Engineer: How does a nanobody grip a mostly helical surface where aromatic and aliphatic side chains lie among small polar ones, with little charge to pair with? That is the problem posed by this DUF732 domain-containing protein from Nocardia.

The target sequence is: EAPERPQPVPTEAVPPADTSGLSAKDKRFLDELAKQGITPSTPDIALSIGAYVCQGTAAGASDQDLMTFVNAMAGSDPSFDPSKMPVEKAGQIYITTARATYCQ

The starting nanobody is: QVKLEESGGGLVQAGRSLRLSCAASEHISSLAPAGWFRQAPGKERESVAVIQVELDLISYADSVKGRFTISRDNAKKTLYLQMNSLKPEDTAVYYCAAPSRSNLGKVSWGQGTQVTVSS

Folding the sequences together gives this model.
Amino acid sequence: EAPERPQPVPTEAVPPADTSGLSAKDKRFLDELAKQGITPSTPDIALSIGAYVCQGTAAGASDQDLMTFVNAMAGSDPSFDPSKMPVEKAGQIYITTARATYCQ
Amino acid sequence: QVKLEESGGGLVQAGRSLRLSCAASEHISSLAPAGWFRQAPGKERESVAVIQVELDLISYADSVKGRFTISRDNAKKTLYLQMNSLKPEDTAVYYCAAPSRSNLGKVSWGQGTQVTVSS
Repeated sequence: EAPERPQPVPTEAVPPADTSGLSAKDKRFLDELAKQGITPSTPDIALSIGAYVCQGTAAGASDQDLMTFVNAMAGSDPSFDPSKMPVEKAGQIYITTARATYCQ
Repeated sequence: QVKLEESGGGLVQAGRSLRLSCAASEHISSLAPAGWFRQAPGKERESVAVIQVELDLISYADSVKGRFTISRDNAKKTLYLQMNSLKPEDTAVYYCAAPSRSNLGKVSWGQGTQVTVSS
């Protein structure tokens, strides 16, 4: 049975067609993030952010409450470039995308 | 709501170390992130370090990597920030933040502890 968390996927040199260790839900979330301009340095960091969003959403957290830690995690990703996208925009994309895909 | 109380701040010379503590009134969930943030005069609050134990996630601001270490002690319900090789640029009010027990996404903040690093 597949593990709860995804297997690492190299993000810089490997096409997204590598499906080993990632669930369909994981891939959908990562693909949608990529469409929105977010390419996390590893799948693990994105999936960690997604899990936090889903837990907070189930508990009734506001977007503002979620954004404090979502922004901190997204902005600390080595692949994040604040000159290309404000961290607040990246945080909102994570929240919206997780709710639409990963939390389903 | 979890109540958070920071301690360990003070005035220190550059190159020295401080250890900040954040005592929580209840258990901080291992499934949610918790962390340290700081705000220098005239600047926006910025993240310093975040830990989420269940997913083995630790993040640091680039400016503190290799110098600061976040950790937690579940038995003492305490979050720590070890700050080594302090620089004047680290001068700020340091806040801990952690989720509410009843609402894991809702963030509680401490009152802050002042860290001042003299050259």

Analyst: Shape and the burial of nonpolar surface are the usual means. All structures and binding effects here are computed, and would need confirming by experiment. Numbering runs sequentially along each chain, without an antibody scheme, and substitutions are always in the binder.

Engineer: Is L31F, in CDR1, harmful or helpful to the complex?

Analyst: Roughly neutral, as predicted. Leucine only grazes the target's Q55, and phenylalanine finds no lasting partner. A salt bridge appears between binder K106 and target D65, without a net gain.

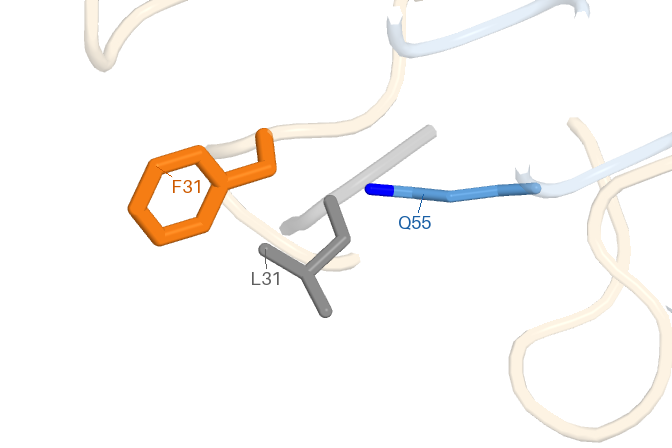
L31F near target Q55, with the old side chain gray, the new one orange and the target blue. Each close-up shows one of several predicted models, with close polar atoms joined by dashes; some don't hold up in repeat predictions, and the text doesn't count them.

Engineer: With A34Y, also in CDR1, is binding tightened or loosened?

Analyst: Seemingly neither, in the prediction. Alanine and tyrosine both just brush the target's F69, so the ring adds little.

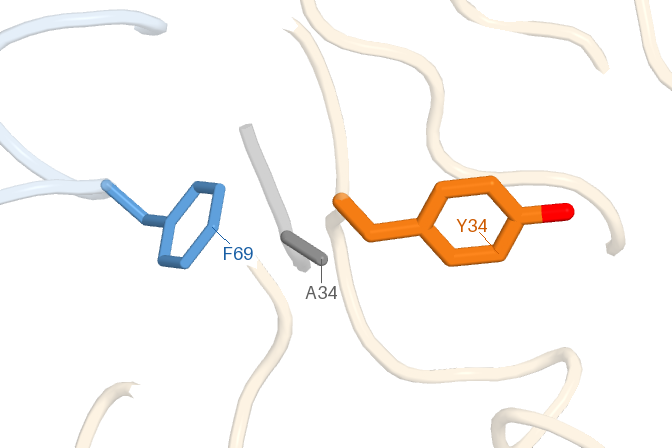
A34Y near target F69.

Engineer: Does P33S+A98S+L104S improve recognition?

Analyst: No, predicted recognition worsens sharply, and no reliable pose emerges. Before, CDR1's P33 rests against target Y52 and F69, while in CDR3, A98 skims F69 and L104 skims target Y52, Q55 and A59. Serines probably remove useful nonpolar surface, though no single one can be blamed.

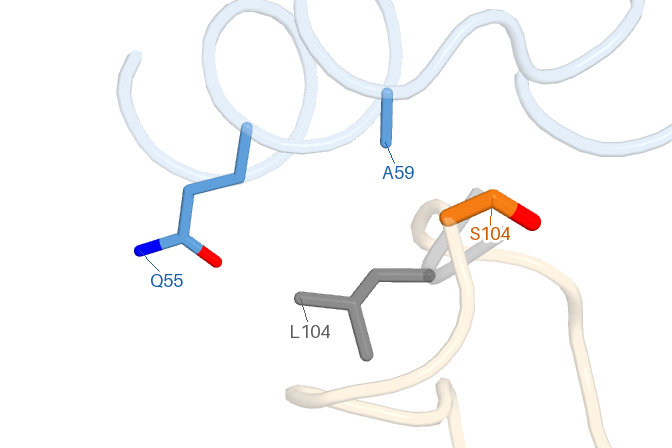
L104S with target Q55 and A59.

Engineer: Does V50F, in CDR2, make the binder stickier?

Analyst: No, it is predicted to be less sticky. Valine sits against the target's F69, whereas phenylalanine lies on A72, M73 and S76 instead. Those contacts apparently cannot replace the close fit to F69.

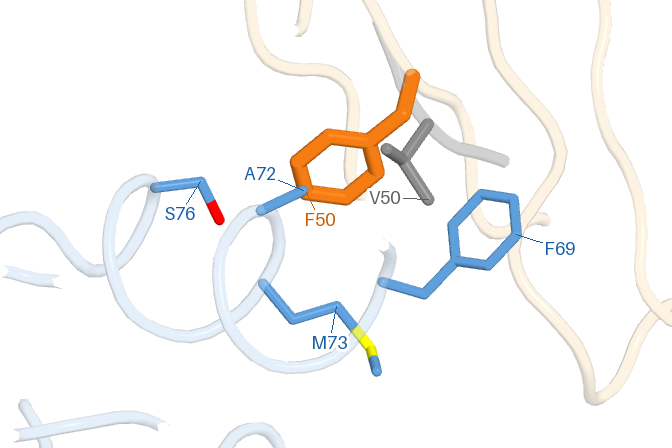
V50F among target F69, A72, M73 and S76.

Engineer: Is V50S harmful or helpful?

Analyst: Harmful, by the prediction, with the pose left uncertain. Serine is smaller and more polar than the valine covering target F69. Taken with phenylalanine, this suggests the position needs a compact nonpolar side chain.

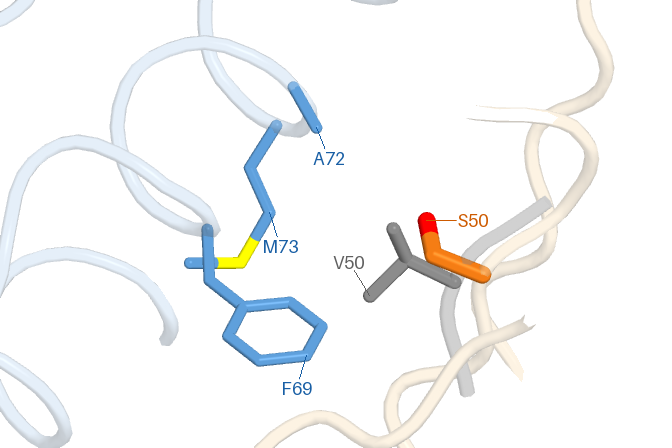
V50S with target F69, A72 and M73.

Engineer: With A97D, at the base of CDR3, is binding tightened or loosened?

Analyst: Loosened, in the model, which settles on no dependable pose. Alanine's methyl group lies against target F69, and a carboxylate there would probably shed water without finding a partner.

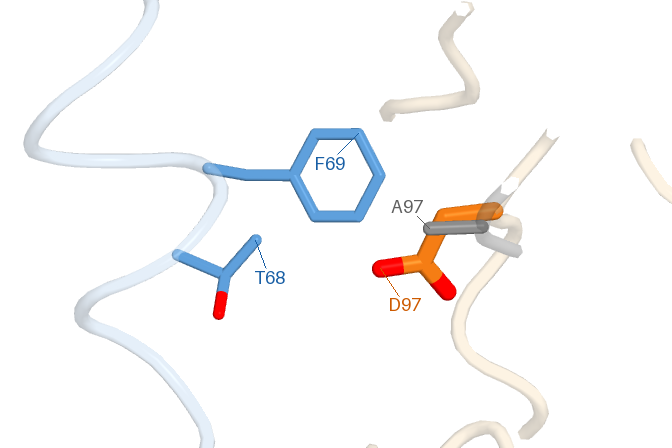
A97D beside target T68 and F69.

Engineer: Does V107I, in CDR3, improve recognition?

Analyst: No, computed recognition is essentially unaffected. Isoleucine keeps valine's contact with target F69 and also reaches T68, to no evident benefit.

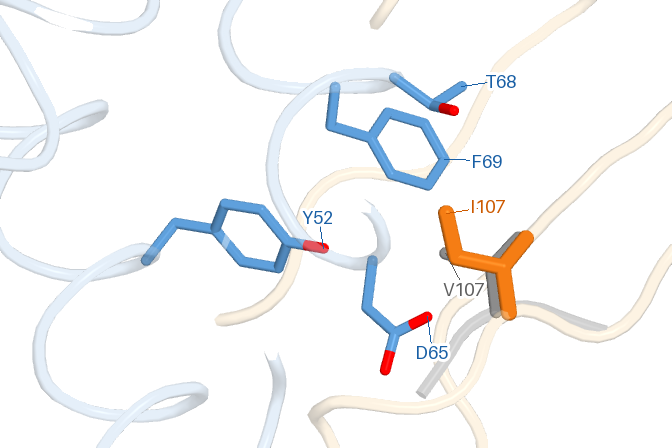
V107I with target Y52, D65, T68 and F69, the old binder laid onto the new pose.

Engineer: Does V107T make it stickier?

Analyst: No, it is predicted to be about equally sticky. Threonine has valine's branched shape and still meets target F69, while binder P99 gains contact with target Y52. Position 107 seems tolerant, and the starting design remains the current lead.

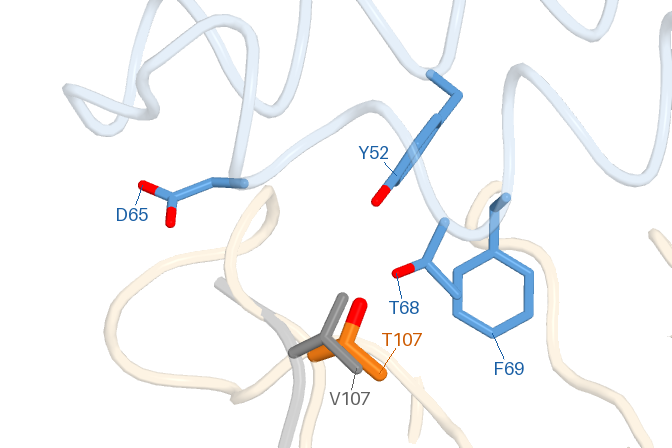
V107T with target Y52, D65, T68 and F69.

Engineer: Is P33E+N103Q+G105P harmful or helpful?

Analyst: Predicted to be harmful, with no trustworthy pose. Glutamate puts charge where P33 meets target Y52 and F69. In CDR3, glutamine lengthens the side chain resting on target A59, and proline stiffens the backbone where glycine skirts target Y52, G56, A61, D65 and L66. Any of these could be responsible.

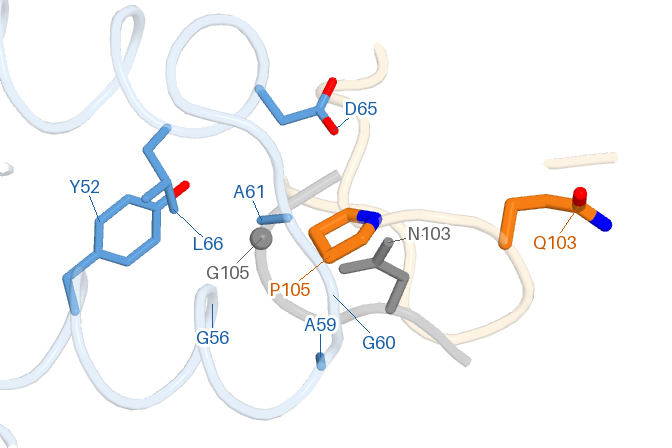
G105P and N103Q with target Y52, G56, A59, G60, A61, D65 and L66.

Engineer: With P33I+L57F+P99V, is binding tightened or loosened?

Analyst: Greatly tightened, by the look of the prediction, and this variant becomes the current lead. I33 keeps proline's contacts with target Y52 and F69 and adds M73. In CDR2, position 57 leaves M73, and its new ring lies across target D44, I45 and S48. In CDR3, V99 reaches target F69, where proline had no stable contact, and L104 settles onto target A59. Broader nonpolar coverage is the likely reason, but the credit belongs to the set.

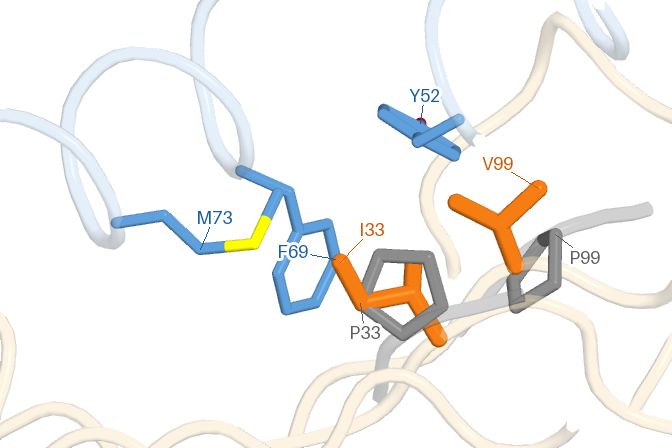
P33I and P99V with target Y52, F69 and M73.

Engineer: On that lead, does I33M+F57S+A97M improve recognition?

Analyst: No, predicted recognition is much worse, and the pose becomes unreliable. Serine removes the ring covering target D44, I45 and S48. Methionines replace the branched I33 and small A97, both against target F69. Lost coverage and crowding are both plausible, and cannot be separated here.

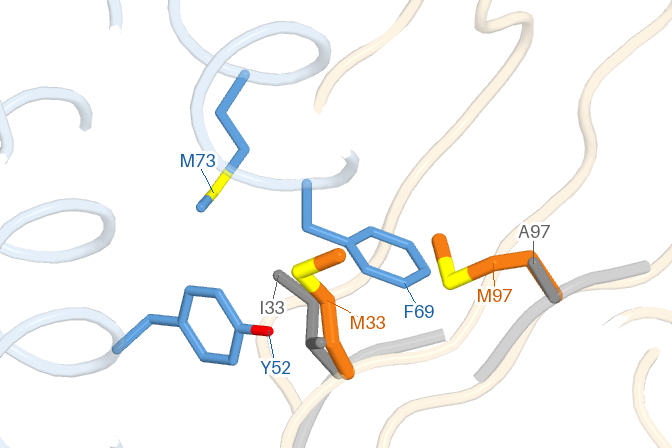
I33M and A97M with target Y52, F69 and M73, the variant laid onto the earlier design's pose.

Engineer: Does A97D make the current lead stickier?

Analyst: No, far less sticky in the prediction. This time there is a pose: aspartate lies against target F69 as alanine did, and the binder's framework W109 loses target T68. Since it does poorly in both backgrounds, burying charge beside that ring is the likely cost.

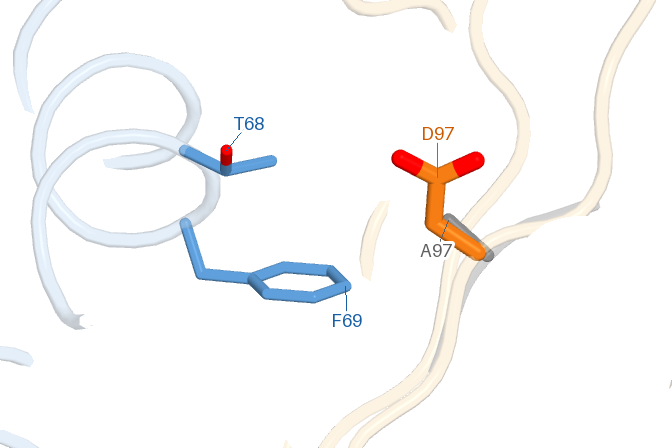
A97D next to target T68 and F69.

Engineer: Is L55P, in CDR2, harmful or helpful?

Analyst: Helpful, as computed, and it joins the current lead. Proline keeps leucine's contact with target S48 and adds A51, while the binder's framework K65 gains a hydrogen bond to the backbone of target S76. The compact ring may suit these small helix residues and steady the loop.

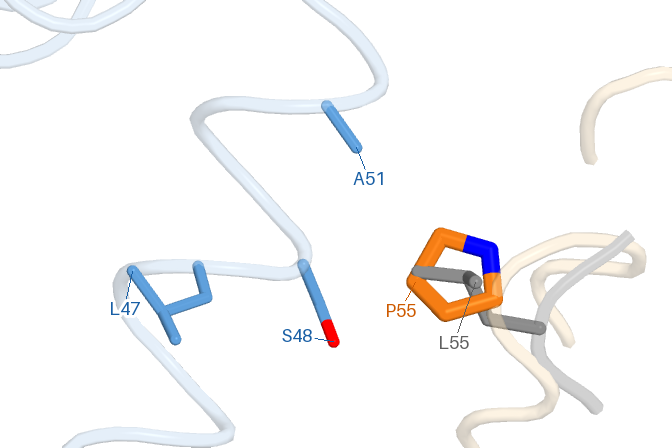
L55P with target L47, S48 and A51.

Engineer: With G105R, is binding tightened or loosened?

Analyst: Tightened, according to the model, so it too is carried forward. Glycine only brushes target A61 and D65. Arginine lies along the target's loop at G60 and A61 and hydrogen-bonds to the G60 backbone, with no salt bridge indicated. Binder L104 gains target G56, while binder V107 loses target F69. The long side chain probably helps by reaching exposed backbone.

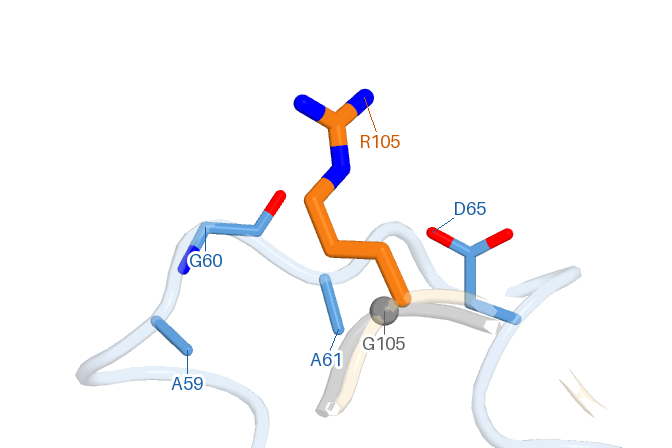
G105R with target A59, G60, A61 and D65.

Engineer: Does A98R improve recognition?

Analyst: No, predicted recognition hardly changes, and the current lead stands. Arginine, like alanine, only skims target F69. Binder V107 regains that ring, without a clear advantage.

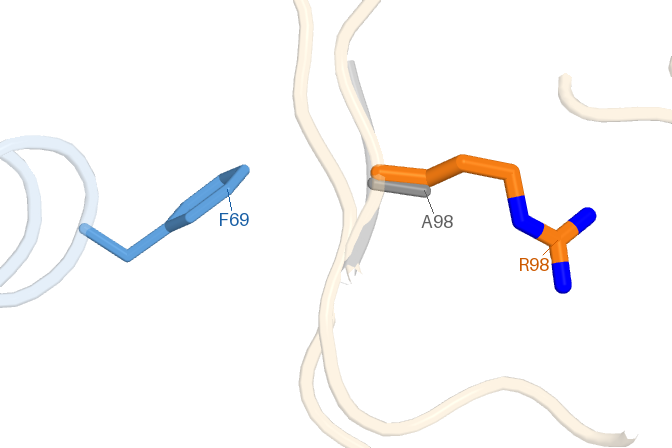
A98R near target F69.

Engineer: Does I33T+A98Q+L104R make the binder stickier?

Analyst: No, it is predicted to be much less sticky, with no credible pose. Threonine shrinks and polarizes the side chain covering target Y52, F69 and M73. Arginine adds charge where L104 fits against target Q55, G56 and A59. These seem likelier causes than glutamine, since position 98 only skims target F69 and tolerates arginine, but none is tested alone.

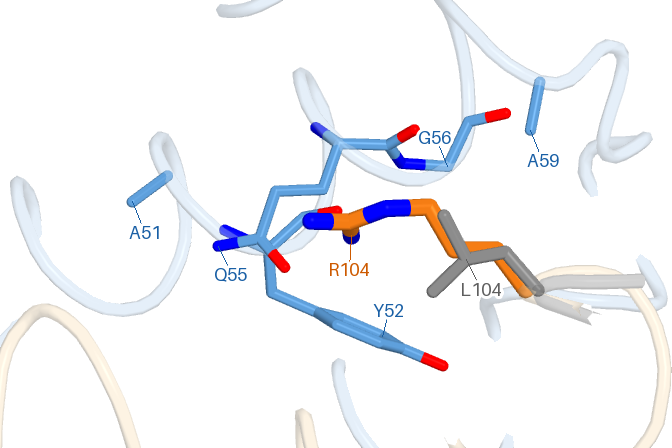
L104R with target A51, Y52, Q55, G56 and A59, the variant laid onto the earlier design's pose.

Engineer: Is V50H+S59G+A98P harmful or helpful?

Analyst: Very harmful, in the prediction. H50 keeps target F69 and adds M73. In CDR2, G59 loses serine's light touch on M73 but still grazes target S76. P98 drops away from F69, which binder V107 regains. Meanwhile binder E54 loses its backbone hydrogen bond to target Q55, and binder P55 leaves target S48 and A51. CDR2 seems to be displaced, though which substitution causes this is unresolved.

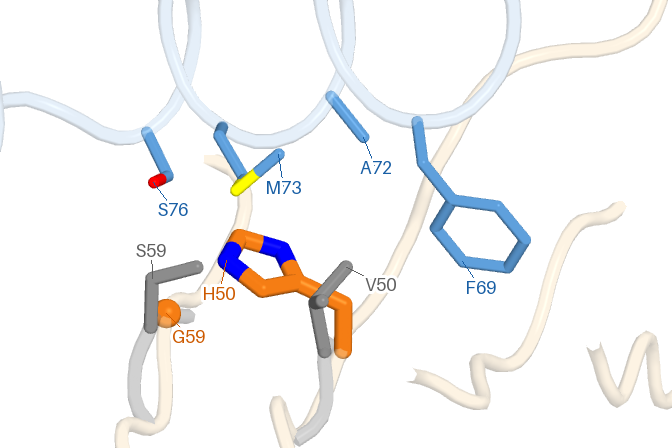
V50H and S59G with target F69, A72, M73 and S76.

Engineer: Which design comes out best overall?

Analyst: The one carrying P33I+L55P+L57F+P99V+G105R. It is predicted to bind far better than the start, with a confidently modelled interface.

Its sequence is: QVKLEESGGGLVQAGRSLRLSCAASEHISSLAIAGWFRQAPGKERESVAVIQVEPDFISYADSVKGRFTISRDNAKKTLYLQMNSLKPEDTAVYYCAAVSRSNLRKVSWGQGTQVTVSS

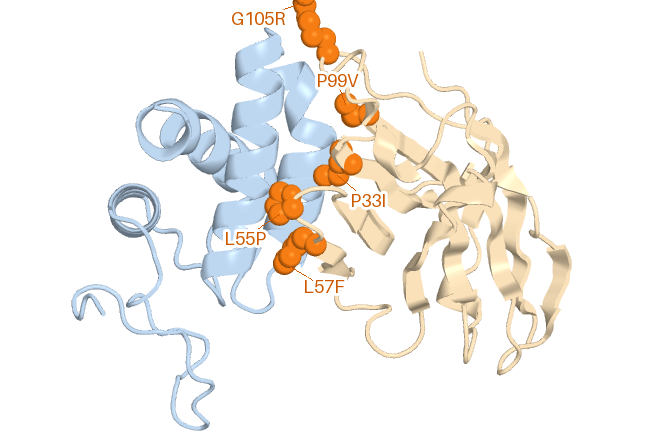
The final complex, with the target pale blue, the binder pale orange and side chains that differ from the start as orange spheres.

Engineer: What does this target want from a binder?

Analyst: The predictions favor a close nonpolar enclosure of target F69, formed by binder I33, F37, V50, A97 and V99. The framework takes part, with F37, S47 and W109 covering target T68 and A72 between them. Position 50 does best compact and hydrophobic, and 97 small and uncharged. Branched aliphatic residues at 33 and 99 and an aromatic at 57 are favored as a set.

Farther out, they favor proline at 55 against target S48 and A51, leucine at 104 over target Q55, G56 and A59, and arginine at 105 reaching the target's G60 backbone. Binder Q52, E54 and K65 supply further hydrogen bonds. Positions 31, 34, 98 and 107 offer little with the single substitutions tried.

They disfavor aspartate at 97, serine or a bulky ring at 50, and combinations that make 33, 57 or 104 polar. Polar groups seem best placed at the rim, where they can meet the target's backbone.